A methionine lies on an exposed β-strand, with helices and loops nearby, at the site considered here on phosphomannomutase from Aureobasidium pullulans. The binder is a 64-residue minibinder. All structures and all shifts in binding described below come from prediction, not experiment.

Target sequence: MAWEVIVLNIIKVFELSLSATDFAPEQTWEERIEDRGSQITFSALGQQAPVREKEHWDPDFAKRKVIQADLRTRLPGLSINMRGATSIDITRKGVDKGYGLKKLRDTSGIPLEQMMFIGDALFSGGNDYPAKEIGLETVKVKNPDGTLAAIAAIVACLK

Starting binder: RRRSIVVVLDNDDDDDDDLIAELVSPSSTPSLDENGRIVVDDDDDGARIITVNARSGRVVFSRR

The predicted pose of the binder on its target:
Amino acid sequence: MAWEVIVLNIIKVFELSLSATDFAPEQTWEERIEDRGSQITFSALGQQAPVREKEHWDPDFAKRKVIQADLRTRLPGLSINMRGATSIDITRKGVDKGYGLKKLRDTSGIPLEQMMFIGDALFSGGNDYPAKEIGLETVKVKNPDGTLAAIAAIVACLK
Amino acid sequence: RRRSIVVVLDNDDDDDDDLIAELVSPSSTPSLDENGRIVVDDDDDGARIITVNARSGRVVFSRR
Repeated sequence: MAWEVIVLNIIKVFELSLSATDFAPEQTWEERIEDRGSQITFSALGQQAPVREKEHWDPDFAKRKVIQADLRTRLPGLSINMRGATSIDITRKGVDKGYGLKKLRDTSGIPLEQMMFIGDALFSGGNDYPAKEIGLETVKVKNPDGTLAAIAAIVACLK
Repeated sequence: RRRSIVVVLDNDDDDDDDLIAELVSPSSTPSLDENGRIVVDDDDDGARIITVNARSGRVVFSRR
């Protein structure tokens, strides 16, 4: 099935899911759905939404967990993962960060056991979770300041 | 004996599918650049990075 046909179906399904879950926002800022070629990104408030508005819409991921579960029933052949403050990524199965990390291992010769993944979506259903699934040590952080602190601690421990 | 680890970070931009792997050693200095992205520098030679495109699997080795 051509990606363009899949994209049109995904757009319709998002509209149905937002209606069914009653999480449609009162205001949106421009495009909510972006076709990135091999990935569809849904941004619940739109791509141009102010950062403050984005941070307040779904800070605990509760809305997106419900939307994700509904989308999985409608699109069982696709991978559906949460990203950032308001976004859900939809891809073909097998195209995730786990795949990229395995390619890193195979191309670089660096074993997974020598890697540590630091990210903000390391929960089940988040787009960083595939790193945990394939066996990397992971550190969950909330923001870039958290990442700085984690790396500083690693440096201190390596000394 | 081994005094380094590879730390893998997400690119902080929604428009980019890249994973950034940074070599972290006892001489590394983490910081934020002017765009708010994590940079891991090495006092002697600068940061060594590995970029992986999550969709294609293309791996690029570079120095910052």

In the starting model, the binder's first strand pairs with that target strand, Val6 and Val8 making backbone hydrogen bonds to the target's Gln114, Met116 and Ile118. Other binder strands rest against the neighboring helices. Each mutant is made from the current lead, initially the starting binder, and compared with it.

Q: What happens when the binder's loop residue Pro26 is changed to Ala?

A: The mutant underperforms in silico. Alanine touches the target's Leu158 and Lys159 just as proline does, while binder Val7 loses target Ile151 and binder Ala54 gains target Lys97. Proline's rigid ring may help hold the loop in shape.

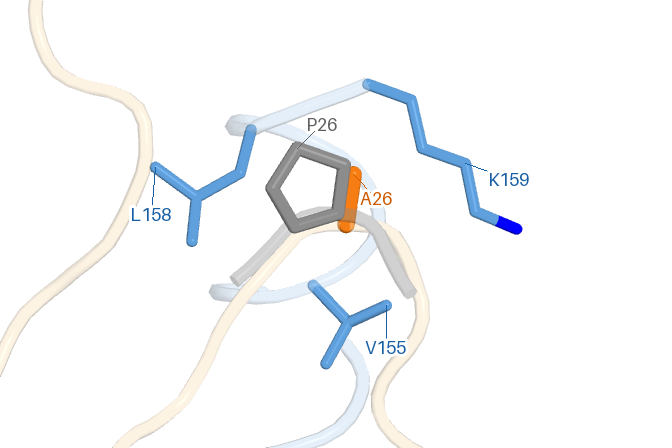
Pro26 to Ala near target Val155, Leu158 and Lys159, with the old side chain gray, the new one orange and target residues blue. Here and below, any dashes link polar atoms that lie close in one sampled model; the description keeps to bonds found in a majority of the models.

Q: How does Val7 to Asn, in the binder's first strand, fare?

A: The calculation strongly disfavors it. Valine nestles against the target's Ile118 and Ile151, whereas the mutant cannot be placed reliably. A polar amide probably suits this greasy surface poorly, and asparagine is also a weaker strand former.

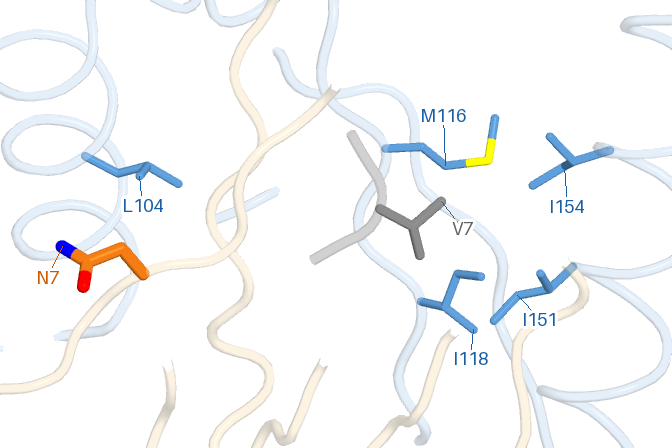
Val7 to Asn, overlaid on the earlier pose, with target Met116, Ile118 and Ile151.

Q: What about Arg55 to Lys, in a binder loop?

A: The modelled interaction is essentially unchanged, so arginine stays. Arginine hydrogen-bonds to the target's Ser38 and Arg36 backbone and leans on Val95. Lysine only grazes Ser38, Gln39, Val95 and Tyr99, suggesting that those bonds contribute little.

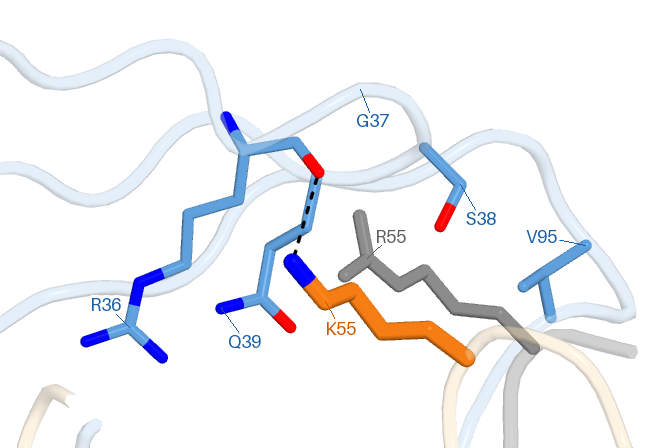
Arg55 to Lys beside target Arg36, Ser38, Gln39 and Val95.

Q: Suppose Ile5 to Gln, in the first strand, is paired with Ser28 to Val, in a loop?

A: The modelled interface deteriorates sharply, leaving no dependable pose. In the current lead, Ile5 rests on the target's Met116 and Ser28 just brushes its Val155. Losing a hydrophobic contact on the pairing strand is a plausible cause, but neither change is tested alone.

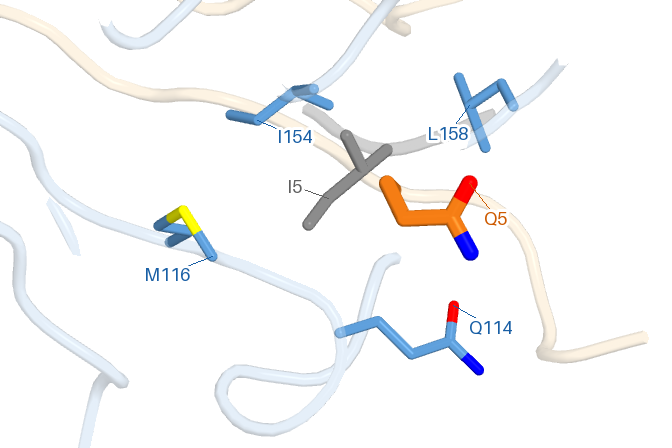
Ile5 to Gln near target Gln114, Met116, Ile154 and Leu158.

Q: What follows from Pro26 to Gln together with Val52 to Tyr, in the fifth strand?

A: The pair is computed to be highly unfavorable, and its placement is uncertain. Val52 lies against the target's Gly100 and Leu104, where a helix may leave little room for a ring. The proline beside target Leu158 and Lys159 is gone too, so either change could be responsible.

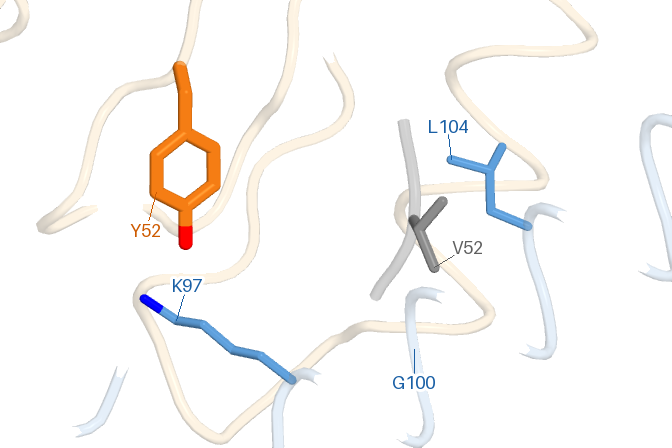
Val52 to Tyr, overlaid on the earlier pose, with target Lys97, Gly100 and Leu104.

Q: How do Leu9 to Lys and Val52 to Arg, both in binder strands, compare with the current lead?

A: Together they underperform badly in silico. Leucine sits on the target's Ile118, but lysine merely skims Ile118, Thr147 and Ile151. Arginine gives up valine's hold on target Gly100 and Leu104 and finds no stable partner. Long, charged side chains seem ill suited to these largely nonpolar patches, though their separate effects are unknown.

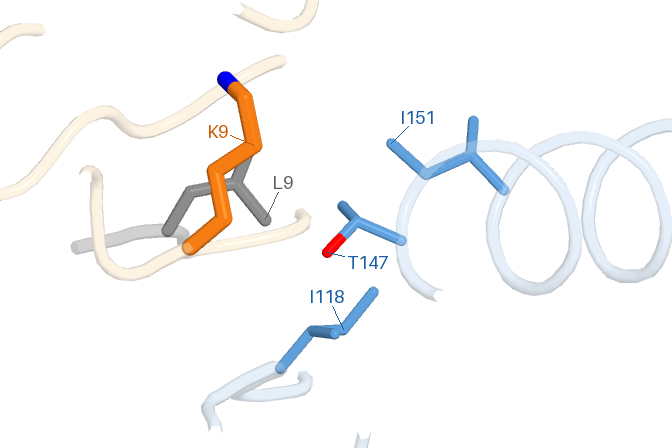
Leu9 to Lys facing target Ile118, Thr147 and Ile151.

Q: What is the effect of Val6 to Tyr, in the first strand?

A: The modelled interface improves, and this mutant becomes the current lead. Like valine, tyrosine touches the target's Ile110 and Met115 and keeps the backbone bonds to Gln114 and Met116. Binder Ile5 gains target Met115, while binder Arg55 loses its bond to target Ser38. The ring may cover more nonpolar surface, although the contacts alone offer little explanation.

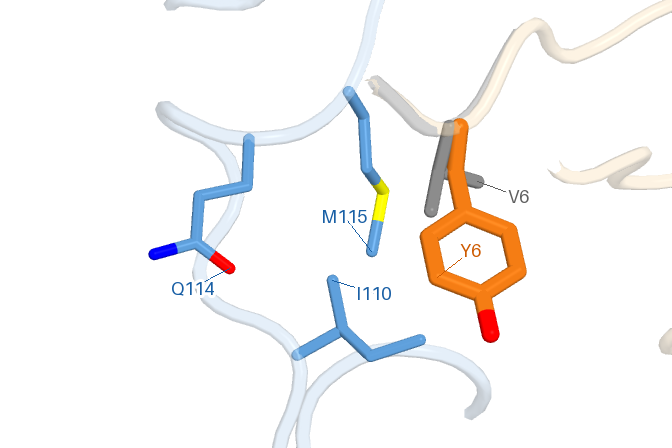
Val6 to Tyr beside target Ile110, Gln114 and Met115.

Q: With Tyr6 in place, what do the loop changes Asp17 to Tyr and Ala54 to Ile do?

A: The calculation has no real preference, and neither is kept. Position 17 trades a salt bridge with the target's Arg36 for a hydrogen bond and packing with Lys97. Ile54 presses on target Asp96 and Lys97, where alanine hardly reaches the surface. The gains may simply offset the lost salt bridge.

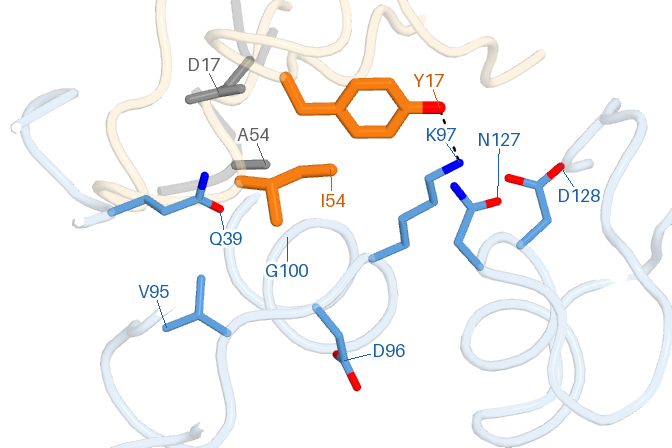
Ala54 to Ile and Asp17 to Tyr around target Gln39, Asp96, Lys97 and Asp128.

Q: And Asp15 to Leu combined with Arg55 to Tyr, also in loops?

A: The modelled interaction gets much weaker, with no trustworthy pose. In the current lead, Asp15 sits near the like-charged target Glu34, and Arg55 lies against target Ser38 and Gln39. Removing a repulsion might be expected to help, but these polar surroundings may suit leucine or a bulky ring poorly.

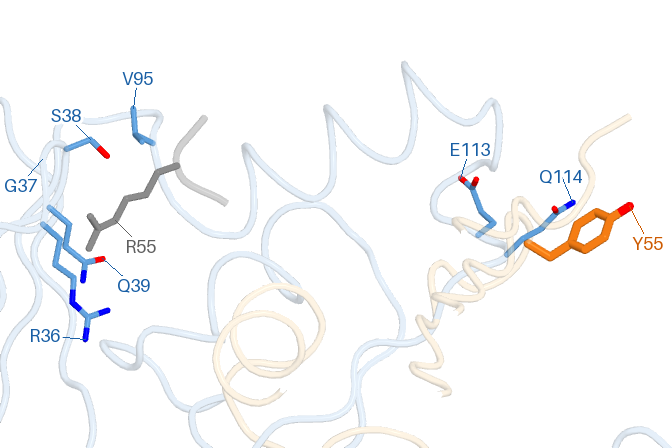
Arg55 to Tyr, overlaid on the earlier pose, with target Arg36, Ser38, Gln39 and Val95.

Q: Does Arg55 to Gln, on its own, make a difference?

A: It performs about the same in silico and is not carried forward. Arginine's packing on the target's Ser38 and Gln39 gives way to glancing contact with those residues, Val95 and Tyr99. The position apparently accepts flexible polar side chains, charged or not.

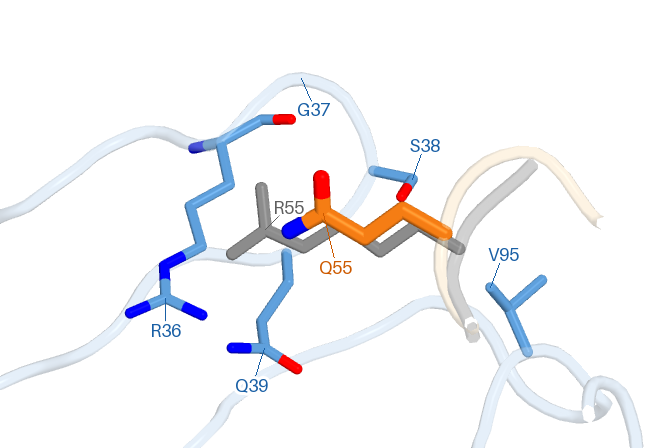
Arg55 to Gln beside target Ser38, Gln39 and Val95.

Q: How is Arg3 to Tyr, near the binder's N-terminus, judged?

A: It is heavily disfavored by the calculation, which finds no convincing pose. Arg3 hydrogen-bonds to the backbone of the target's Leu158, at the end of a helix. Exposed carbonyls there would suit a positive hydrogen-bond donor, a role tyrosine probably cannot fill.

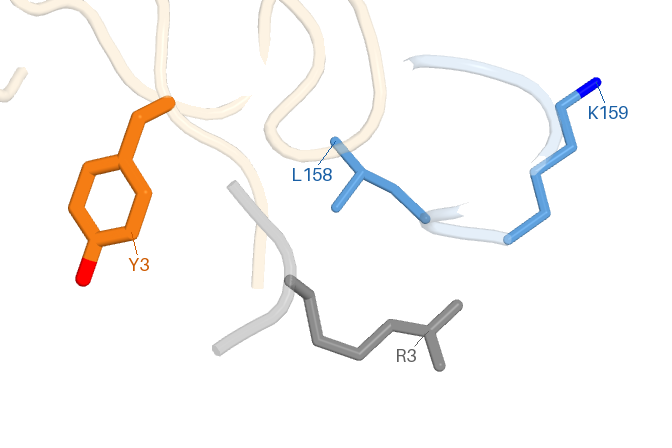
Arg3 to Tyr, overlaid on the earlier pose, with target Leu158 and Lys159.

Q: What comes of Asp10 to Tyr, at the end of the first strand?

A: The modelled interaction becomes far weaker. Aspartate forms a salt bridge with the target's Lys97, though it also lies near the like-charged Asp128. Tyrosine only packs against Lys97, and its large ring may fit awkwardly between these charged residues.

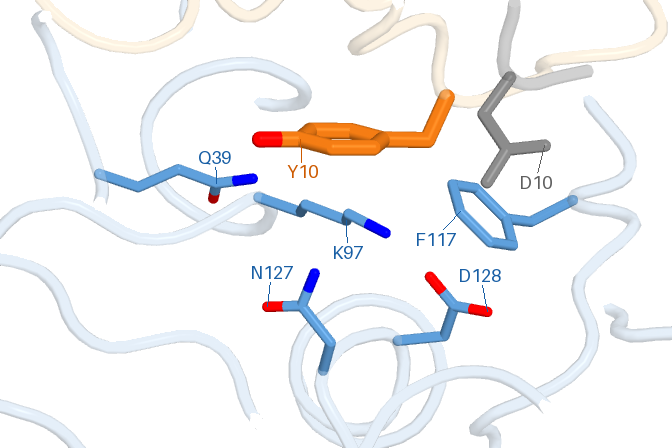
Asp10 to Tyr among target Lys97, Phe117, Asn127 and Asp128.

Q: What if Asp10 to Pro is combined with Ile38 to Val, in the fourth strand?

A: This mutant outperforms the current lead in silico and replaces it. Proline abandons both the Lys97 salt bridge and the Asp128 repulsion, settling on the target's Phe117 and Gly119. Val38 keeps isoleucine's contacts with target Thr147 and Leu148 and adds Pro144, while binder Tyr6 loses target Met115. Neither change can be credited alone, but the salt bridge looks dispensable here, so poor fit may better explain the Tyr10 result.

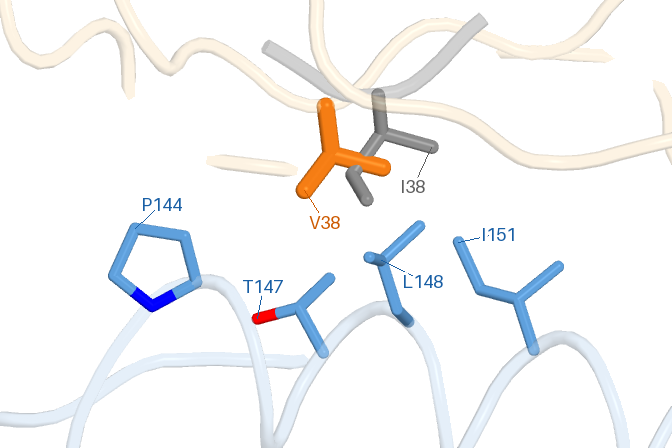
Ile38 to Val against target Pro144, Thr147, Leu148 and Ile151.

Q: On this background, how do the loop changes Asp17 to Tyr and Pro26 to Tyr perform?

A: The modelled interface deteriorates severely, and no pose is credible. In the current lead, Asp17 hydrogen-bonds to the target's Gln39 and Pro26 rests on its Leu158 and Lys159. Tyr17 is tolerated in an earlier pairing, whereas every mutant lacking Pro26 falls behind, so suspicion leans toward the lost proline.

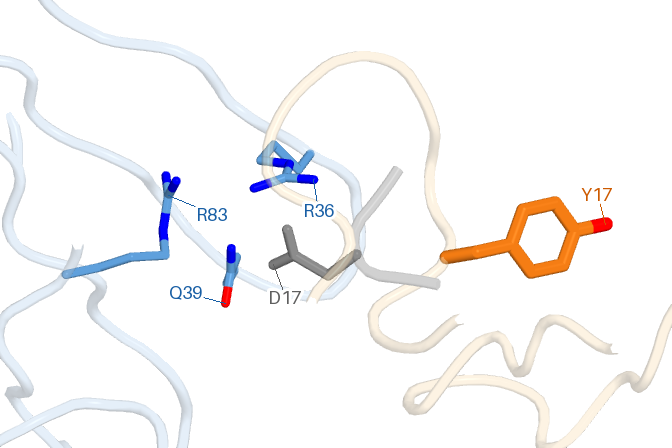
Asp17 to Tyr near target Arg36, Gln39 and Arg83.

Q: What does Asp16 to Glu, in the binder's acidic loop, do?

A: It is computed to be very unfavorable. Both side chains make only faint contact with the target's Arg36. Elsewhere, binder Pro30 loses target Leu148 and binder Val59 gains target Leu104. These small shifts do not explain so large an effect.

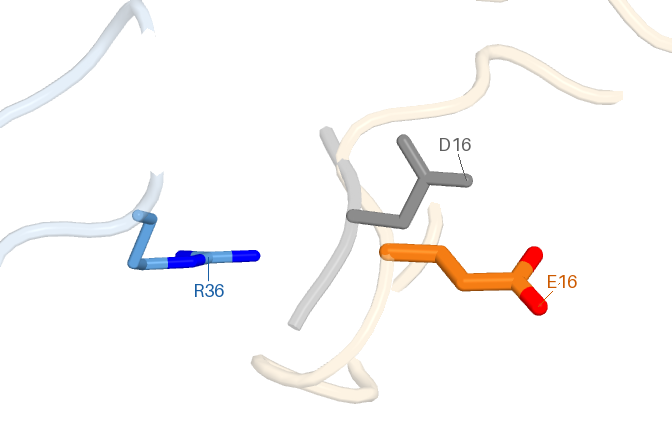
Asp16 to Glu near target Arg36.

Q: How does the binder respond to Ser4 to Met with Asp15 to Val, both in loops?

A: It underperforms by a wide margin in silico and adopts a different pose. Ser4 grazes the target's Leu158, whereas Met4 grazes Gln114. Asp15, near target Glu34, makes a backbone hydrogen bond to Arg36, but Val15 lands on Pro144, Thr147 and Leu148. The added hydrophobic side chains may encourage a competing arrangement, though neither is tested separately.

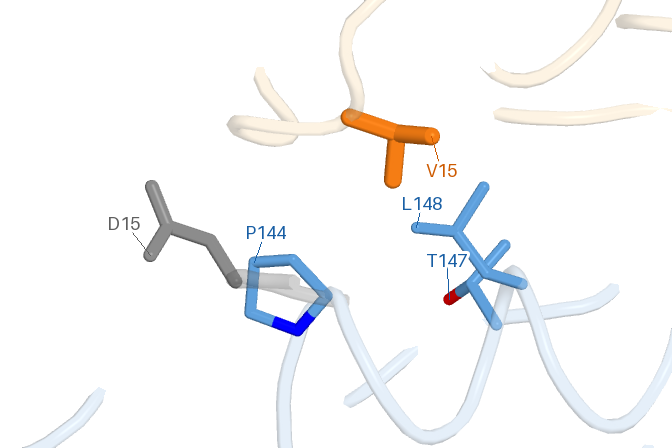
Asp15 to Val, with the old binder overlaid on the new pose, beside target Pro144, Thr147 and Leu148.

The best design overall carries Val6 to Tyr, Asp10 to Pro and Ile38 to Val. It far outperforms the starting binder in silico, and its interface is predicted with confidence.

Final binder: RRRSIYVVLPNDDDDDDDLIAELVSPSSTPSLDENGRVVVDDDDDGARIITVNARSGRVVFSRR

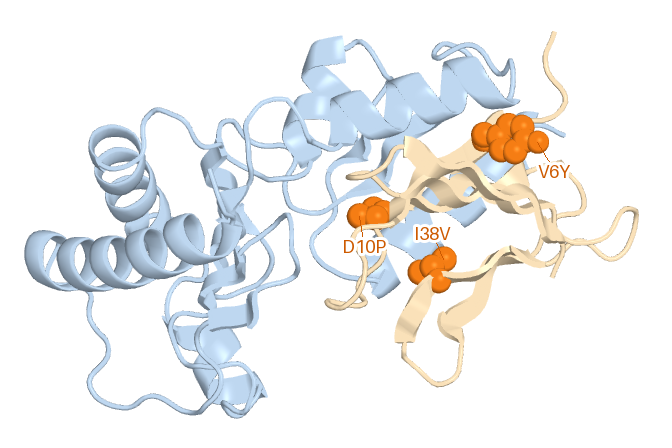
The final complex, with the target pale blue, the binder pale orange and side chains that differ from the start as orange spheres.

For this target, the predictions favor a binder strand paired with its Gln114 to Ile118 segment and lined with nonpolar side chains at positions 5 to 9, including an aromatic at 6 and valine at 7. Compact residues appear to suit position 10, against target Phe117 and Gly119, and position 38, against target Pro144, Thr147 and Leu148, although they are only tested together. Binder Leu19, Ile50 and Val52 supply hydrophobic cover for the helix bearing target Gly100 and Leu104.

In the loops, the calculations favor keeping Pro26, Asp16 and Arg3, even though the final model no longer shows the Arg3 hydrogen bond. Position 55 accepts arginine, lysine or glutamine. They argue against asparagine at 7 and tyrosine at 3 or 10 and, on the weaker evidence of paired changes, against polar or charged residues at 5 and 9, large ones at 52, and hydrophobic ones at 15.